Interviewer: How does a binder grip a mostly polar, helical surface where a tyrosine and an isoleucine sit among amides and positive charges? That is the problem posed by this XRE family transcriptional regulator from Eubacteriales.

The target is: MVKYTRLWETMQRKGISQYRLIKTYGISNGQLNRLRKNLYISTHTVETLCRILDCRVEDVMEIVFDESDELLWSPGLEEERQKQEELEKKKKRQGQ

The starting minibinder, of 73 residues, is: SEEEEEETEEERRRRRRIVAEVARQIRAAIARGGGRISIDDIEKIVDKYPMDSKAWDEVIKEIDRILREARSQ

In silico complex, binder last:
Amino acid sequence: MVKYTRLWETMQRKGISQYRLIKTYGISNGQLNRLRKNLYISTHTVETLCRILDCRVEDVMEIVFDESDELLWSPGLEEERQKQEELEKKKKRQGQ
Amino acid sequence: SEEEEEETEEERRRRRRIVAEVARQIRAAIARGGGRISIDDIEKIVDKYPMDSKAWDEVIKEIDRILREARSQ
Repeated sequence: MVKYTRLWETMQRKGISQYRLIKTYGISNGQLNRLRKNLYISTHTVETLCRILDCRVEDVMEIVFDESDELLWSPGLEEERQKQEELEKKKKRQGQ
Repeated sequence: SEEEEEETEEERRRRRRIVAEVARQIRAAIARGGGRISIDDIEKIVDKYPMDSKAWDEVIKEIDRILREARSQ
């Protein structure tokens, strides 16, 4: 999942309010609504926020993985992760 | 697609109180400032209230209406 906790912290640190984003920098309230709800946004919007705030992507968003999300969006990643776990088990037994 | 969350009557009343109080403070600040208000002063008023997206929509519309009225006078 995506989280924008860093965005609000960066805005506070830089002294830029949501009202100023809307009125001075032209970010729509609809875009801010998506950010408040931790919904997906375009990479264009991410770039725009980074330009306005003079910051990097990690100051705007973070990607958080949890086990249920793995099953919902990528069966191939789950299969690969299981292969890596089995490989690590083999290495551990051989190292004994 | 956009998701809509169901809102309680209490949440609606709180939102209406926020919009009314922001409007009152903006109008008072305009009167004190001789018909003008800075974006900094608007920010200070708005930042007093934690707002969800519905509150933001209504507050922005109301501030815009008040500013248009002030310019036409």

Designer: Every structure and effect here is predicted, and none is measured. The binder faces the site with helices 3 and 4. Each step makes swaps in the parent sequence, meaning the best binder so far, and the residues they touch are the target's.

Interviewer: Binder E43, in helix 3, hydrogen-bonds to target S17 and forms a salt bridge with R20. W56, in helix 4, lies against Q18, Y19 and R36. Summarise the binding consequence of E43Q with W56S.

Designer: Greatly reduced binding is predicted. The variant has no reliable placement on the target. Losing either a charge or a large aromatic surface could be responsible.

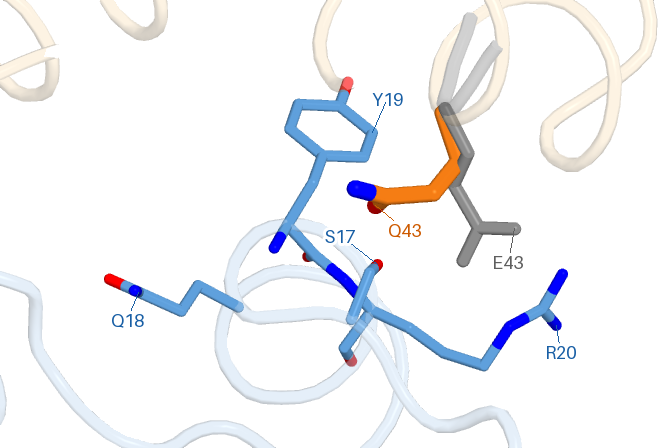
E43Q is overlaid on the parent's pose near target S17, Q18, Y19 and R20, with the old side chain gray, the new one orange and target residues blue. Throughout, dashed lines are the polar contacts of just the one model drawn; the text goes by what most predictions agree on, which may be fewer bonds.

Interviewer: I39, in helix 3, contacts target Y19 and R20, while I60, in helix 4, contacts I22. Are I39V and I60L likely to reinforce the interaction?

Designer: Yes, it is predicted to be reinforced, and both swaps carry forward. V39 keeps only Y19, but L60 reaches Y19, I22 and N29. Leucine branches farther from the backbone and may fit this hydrophobic patch better, though its effect is not isolated.

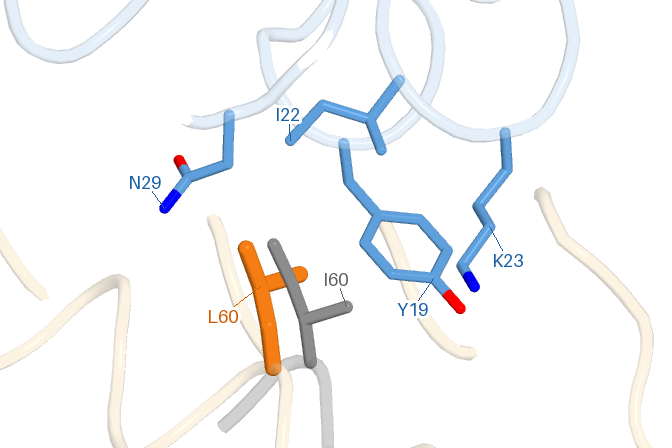
I60L is shown with target Y19, I22, K23 and N29.

Interviewer: I42, in helix 3, rests on target Y19, and W56 still meets Q18, Y19 and R36. Should I42L with W56S bind worse than the parent sequence?

Designer: Yes, far worse by prediction, with no trustworthy binding arrangement. Both variants containing W56S fare badly, which suggests that little serine cannot replace the indole ring, although each carries another swap.

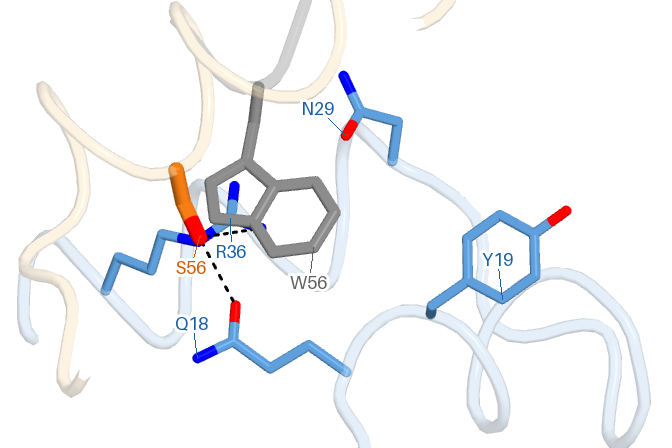
W56S is shown with target Q18, Y19, N29 and R36.

Interviewer: E2, in helix 1, has no stable target contact. E43 hydrogen-bonds to target S17, including its backbone, and pairs with R20. What do E2N and E43G do to binding?

Designer: They greatly enhance predicted binding, and both join the parent sequence. N2 still makes no lasting contact, and G43 only grazes S17 and Y19. Binder V39 gains R20, while W56 loses Y19. These contacts do not readily explain the gain. Perhaps removing the side chain lets helix 3 settle more comfortably.

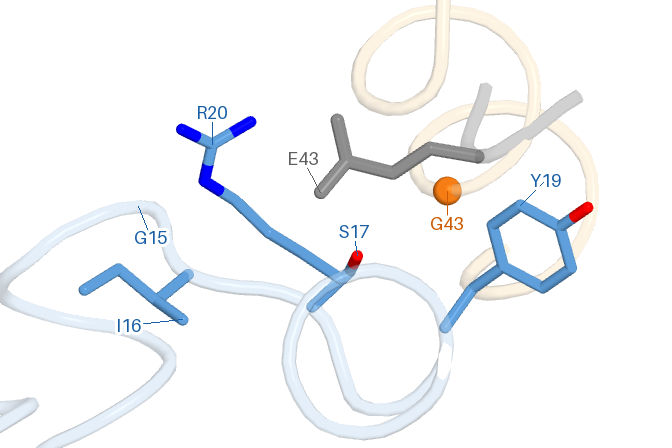
E43G is shown with target G15, I16, S17, Y19 and R20.

Interviewer: D47, in helix 3, brushes target S17 and Q18, and L67, in helix 4, just reaches Y19. Are D47Q and L67F likely to strengthen the interaction?

Designer: No, it is predicted to be severely undermined. No dependable pose emerges to explain why. The phenyl ring might crowd its neighbours, or the lost charge might matter.

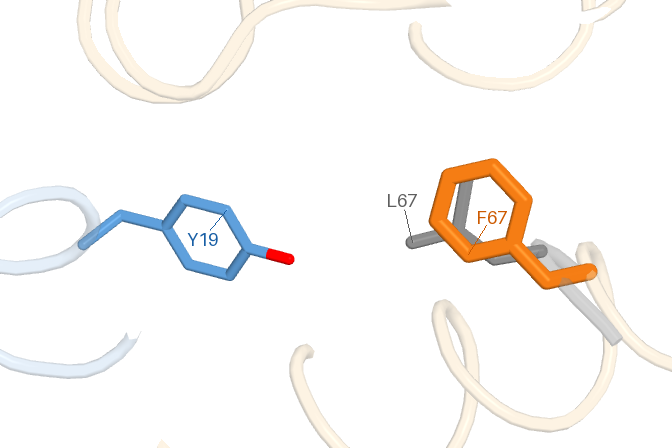
L67F is overlaid on the parent's pose beside target Y19.

Interviewer: D47 retains those faint contacts, and S53, in helix 4, hydrogen-bonds to target N33. Should D47E with S53Q bind worse than the parent sequence?

Designer: No, it is expected to bind better, so both are kept. E47 rests against S17, and Q53 lies along N33 while preserving the hydrogen bond. Binder W56 also gains N29. The longer side chains plausibly bring similar polar chemistry closer to the target.

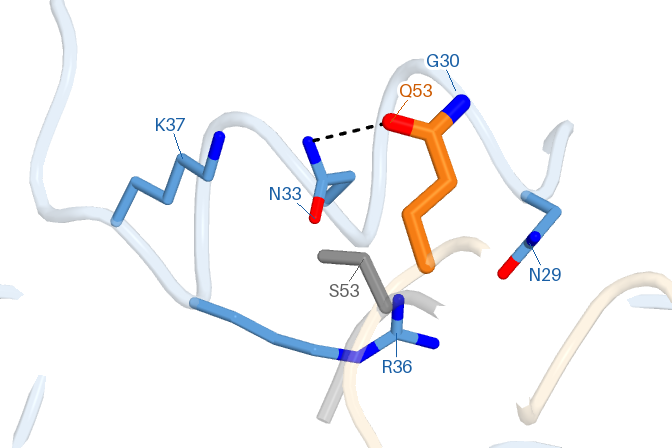
S53Q is shown with target N29, G30, N33, R36 and K37.

Interviewer: D40, in helix 3, forms a salt bridge with target R20, and D57, in helix 4, hydrogen-bonds to N29. Sum up the effect of D40E with D57E.

Designer: Reduced binding is predicted. E40 keeps its salt bridge, but E57 scarcely meets N29. Binder Q53 loses its hydrogen bond to N33, and W56 loses N29. Extra length at 57 may disturb a closely fitted polar network.

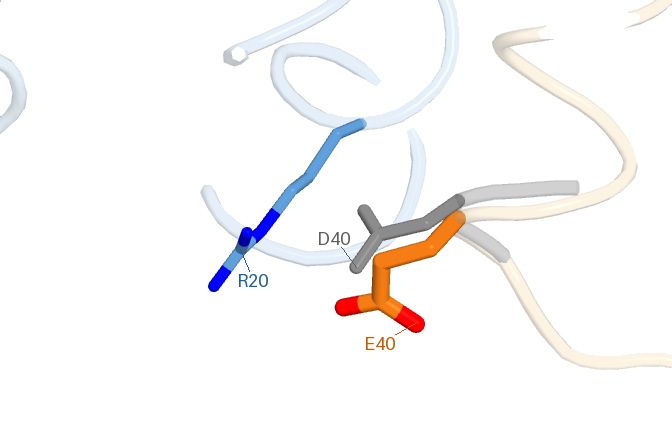
D40E is shown with target R20.

Interviewer: M51, in a binder loop, skims target R36, while W56 now covers Q18, I22, N29 and R36. Are M51D and W56L likely to reinforce the interaction?

Designer: No, the modelled interaction is much weaker. D51 hydrogen-bonds to Q18 and lies against R36, adding a backbone hydrogen bond there, but L56 retains only N29. The new polar bonds apparently cannot make up for tryptophan's broad coverage.

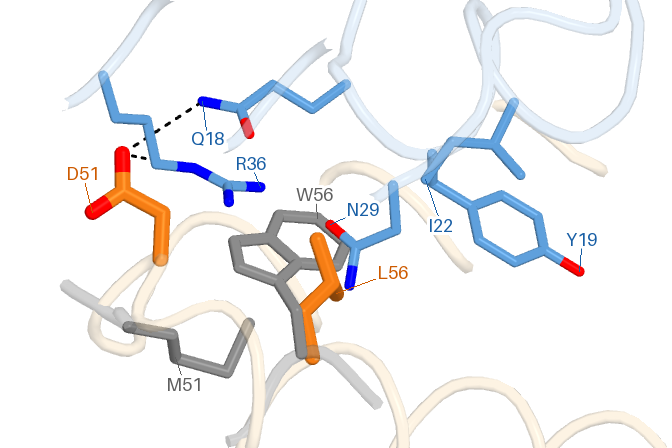
W56L and M51D are shown with target Q18, Y19, I22, N29 and R36.

Interviewer: D57 hydrogen-bonds to target N29, and L60 nestles among Y19, I22 and N29. Should D57L with L60E bind worse than the parent sequence?

Designer: Yes, far worse in the prediction. L57 touches N29 without the bond. E60 bonds to N29 and forms a salt bridge with K23, but leaves Y19 and I22. Binder Q53 again loses its N33 bond, and W56 its N29 contact. Trading hydrophobic packing for a charge pair seems costly here.

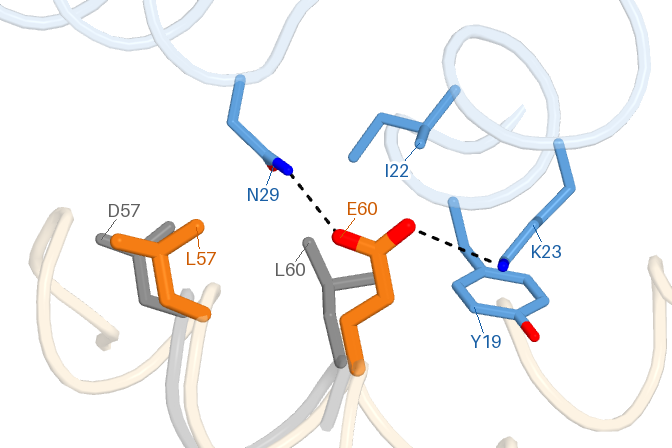
L60E and D57L are shown with target Y19, I22, K23 and N29.

Interviewer: I42 sits against target Y19, and M51 hardly reaches R36. What is the consequence of I42V with M51F?

Designer: Predicted binding is reduced. V42 still meets Y19, while F51 finds no consistent partner. The contacts change too little to settle the cause, though the smaller valine may fill the space less well.

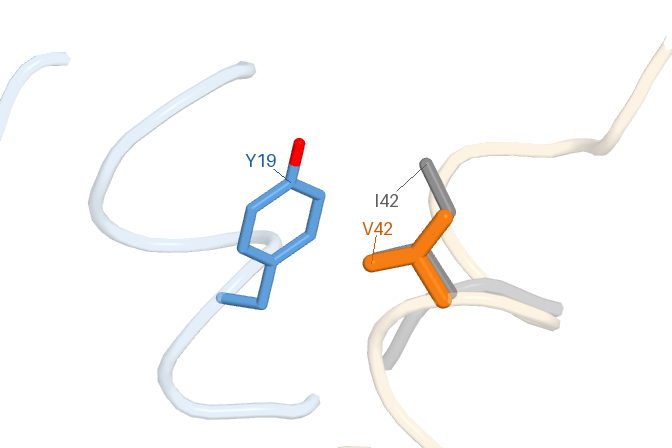
I42V is shown with target Y19.

Interviewer: E47 contacts target S17, and L60 contacts Y19, I22 and N29. Are E47D and L60F likely to tighten the interaction?

Designer: No, it is predicted to weaken sharply. Both residues keep the same partners, so the contacts alone do not explain it. Phenylalanine may be too bulky for the space, and aspartate may reach S17 less comfortably.

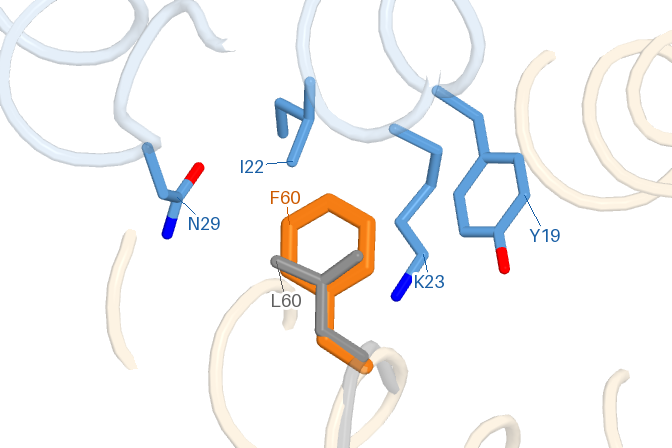
L60F is shown with target Y19, I22, K23 and N29.

Interviewer: I42 leans on target Y19, and D64, in helix 4, forms a salt bridge with K23. Should I42W with D64Y bind worse than the parent sequence?

Designer: Yes, it is expected to bind far worse, and its placement is uncertain. Tryptophan may overfill the space beside Y19, while tyrosine offers the lysine no negative charge.

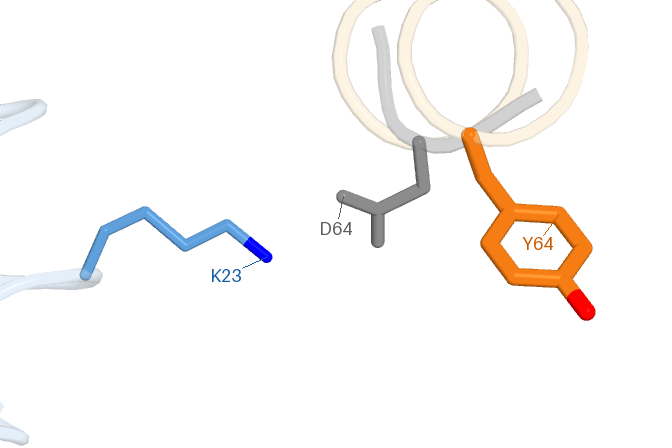
D64Y is overlaid on the parent's pose beside target K23.

Interviewer: M51 lightly touches target R36, and I63, in helix 4, presses against Y19. Summarise the effect of M51K with I63V.

Designer: A large drop in predicted binding, without a credible pose. Lysine could be repelled by R36, and valine could leave Y19 less well covered.

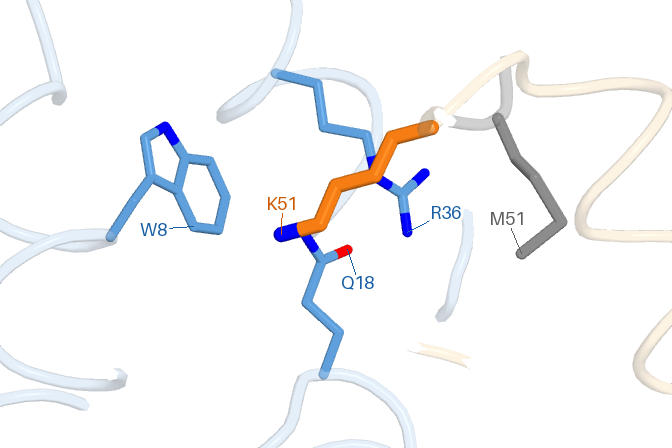
M51K is overlaid on the parent's pose near target W8, Q18 and R36.

Interviewer: With I42 against target Y19 and D64 paired with K23, are I42T and D64E likely to reinforce the interaction?

Designer: No, it is computed to be badly undermined, and no convincing complex forms. Threonine puts a hydroxyl into a hydrophobic contact, which may be costly. Glutamate keeps the charge but could misplace it.

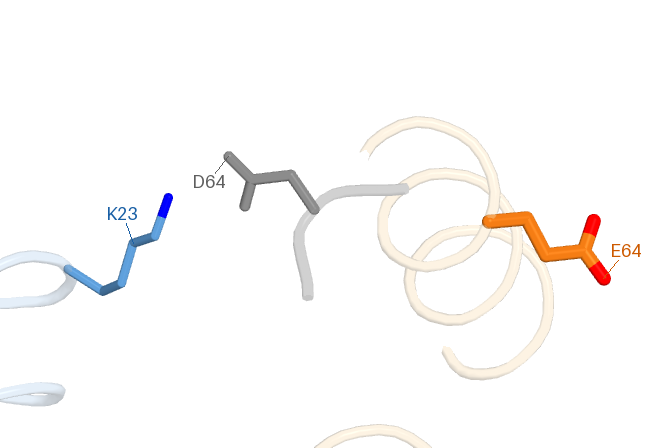
D64E is overlaid on the parent's pose beside target K23.

Interviewer: I42 contacts target Y19, and its neighbour G43 only brushes S17 and Y19. Should I42M with G43I bind worse than the parent sequence?

Designer: Yes, much worse by prediction, with no reliable contacts to inspect. A branched side chain at 43 could block the close approach that glycine allows, and flexible methionine may support Y19 less well.

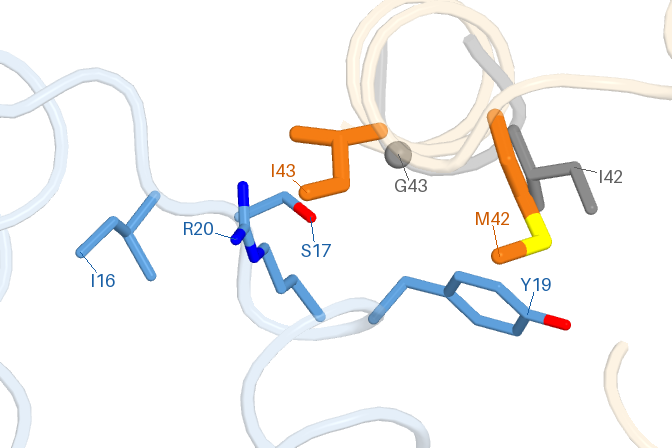
G43I and I42M are overlaid on the parent's pose near target I16, S17, Y19 and R20.

Interviewer: D40 pairs with target R20, beside the contact of I42 with Y19. What follows from D40Q with I42N?

Designer: Modelled binding falls steeply, and the binder cannot be placed with confidence. One swap removes a charge and the other makes a hydrophobic position polar, probably weakening adjacent holds together.

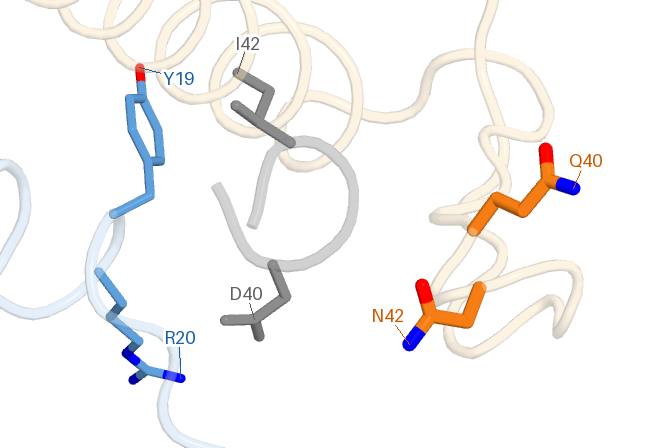
D40Q and I42N are overlaid on the parent's pose near target Y19 and R20.

Interviewer: I42 meets target Y19, and D57 bonds to N29. Are I42F and D57E likely to strengthen the interaction?

Designer: No, a large loss is predicted, with no settled pose. D57E appears in an earlier loss, so the ring may not be solely responsible. Still, smaller, larger and polar replacements at 42 all accompany losses, suggesting that isoleucine's shape matters.

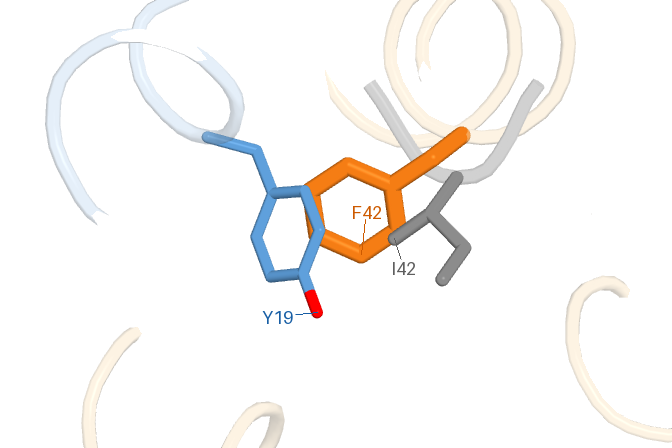
I42F is overlaid on the parent's pose beside target Y19.

Interviewer: D40 has its salt bridge to target R20, and E47 rests on S17. Should D40E with E47Q bind worse than the parent sequence?

Designer: Yes, predicted binding is far worse, and the docking is uncertain. E40 keeps the salt bridge in an earlier variant, whereas both variants with Q47 lack a dependable pose. That hints that the charge at 47 matters, without isolating it.

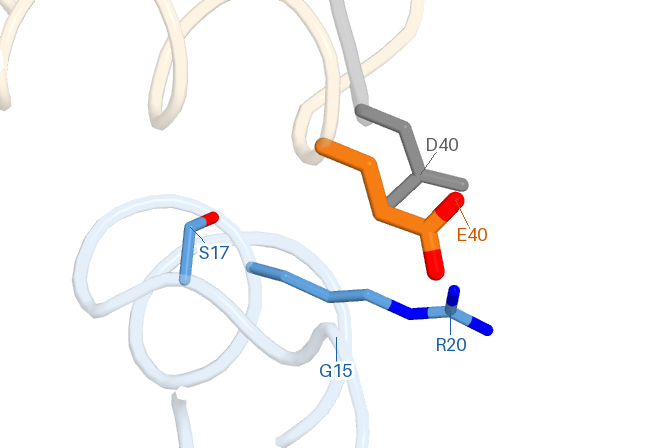
D40E is overlaid on the parent's pose near target G15, S17 and R20.

Interviewer: Which design comes out best overall?

Designer: The one carrying E2N, I39V, E43G, D47E, S53Q and I60L. It is predicted to bind far better than the start, with a confidently modelled interface.

Its sequence is: SNEEEEETEEERRRRRRIVAEVARQIRAAIARGGGRISVDDIGKIVEKYPMDQKAWDEVLKEIDRILREARSQ

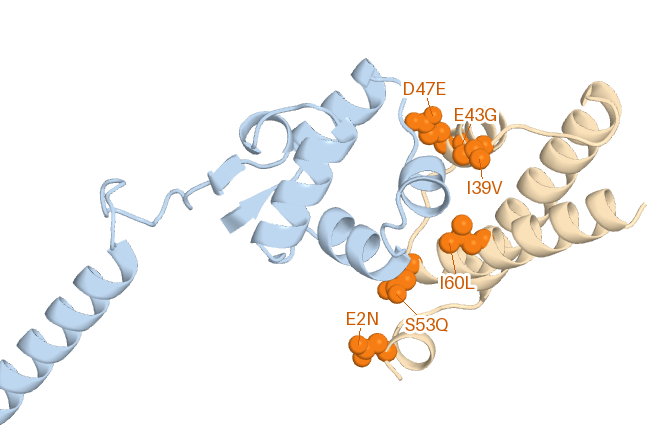
The final complex has the target in pale blue and the binder in pale orange, with side chains that differ from the start as orange spheres.

Interviewer: What does this target want from a binder?

Designer: The predictions favor a closely fitted hydrophobic centre. Binder V39, I42, L60 and I63 surround target Y19 with aliphatic side chains, and L60 also reaches I22 and N29. Binder W56 spreads its broad ring across Q18, I22, N29 and R36.

Around that centre, they favor polar groups of suitable length: aspartates at binder 40 and 64 for target R20 and K23, aspartate at 57 for N29, glutamine at 53 for N33, and glutamate at 47 against S17. Glycine is favored at 43, even at the price of a salt bridge.

They disfavor shrinking binder W56, replacing I42, putting a charge or an aromatic ring at 60, lengthening D57, and neutralising the acids that face the target. Because the swaps come in pairs, each preference is an inference, but together they suggest preserving the fit around target Y19 and I22 before adding hydrogen bonds or salt bridges.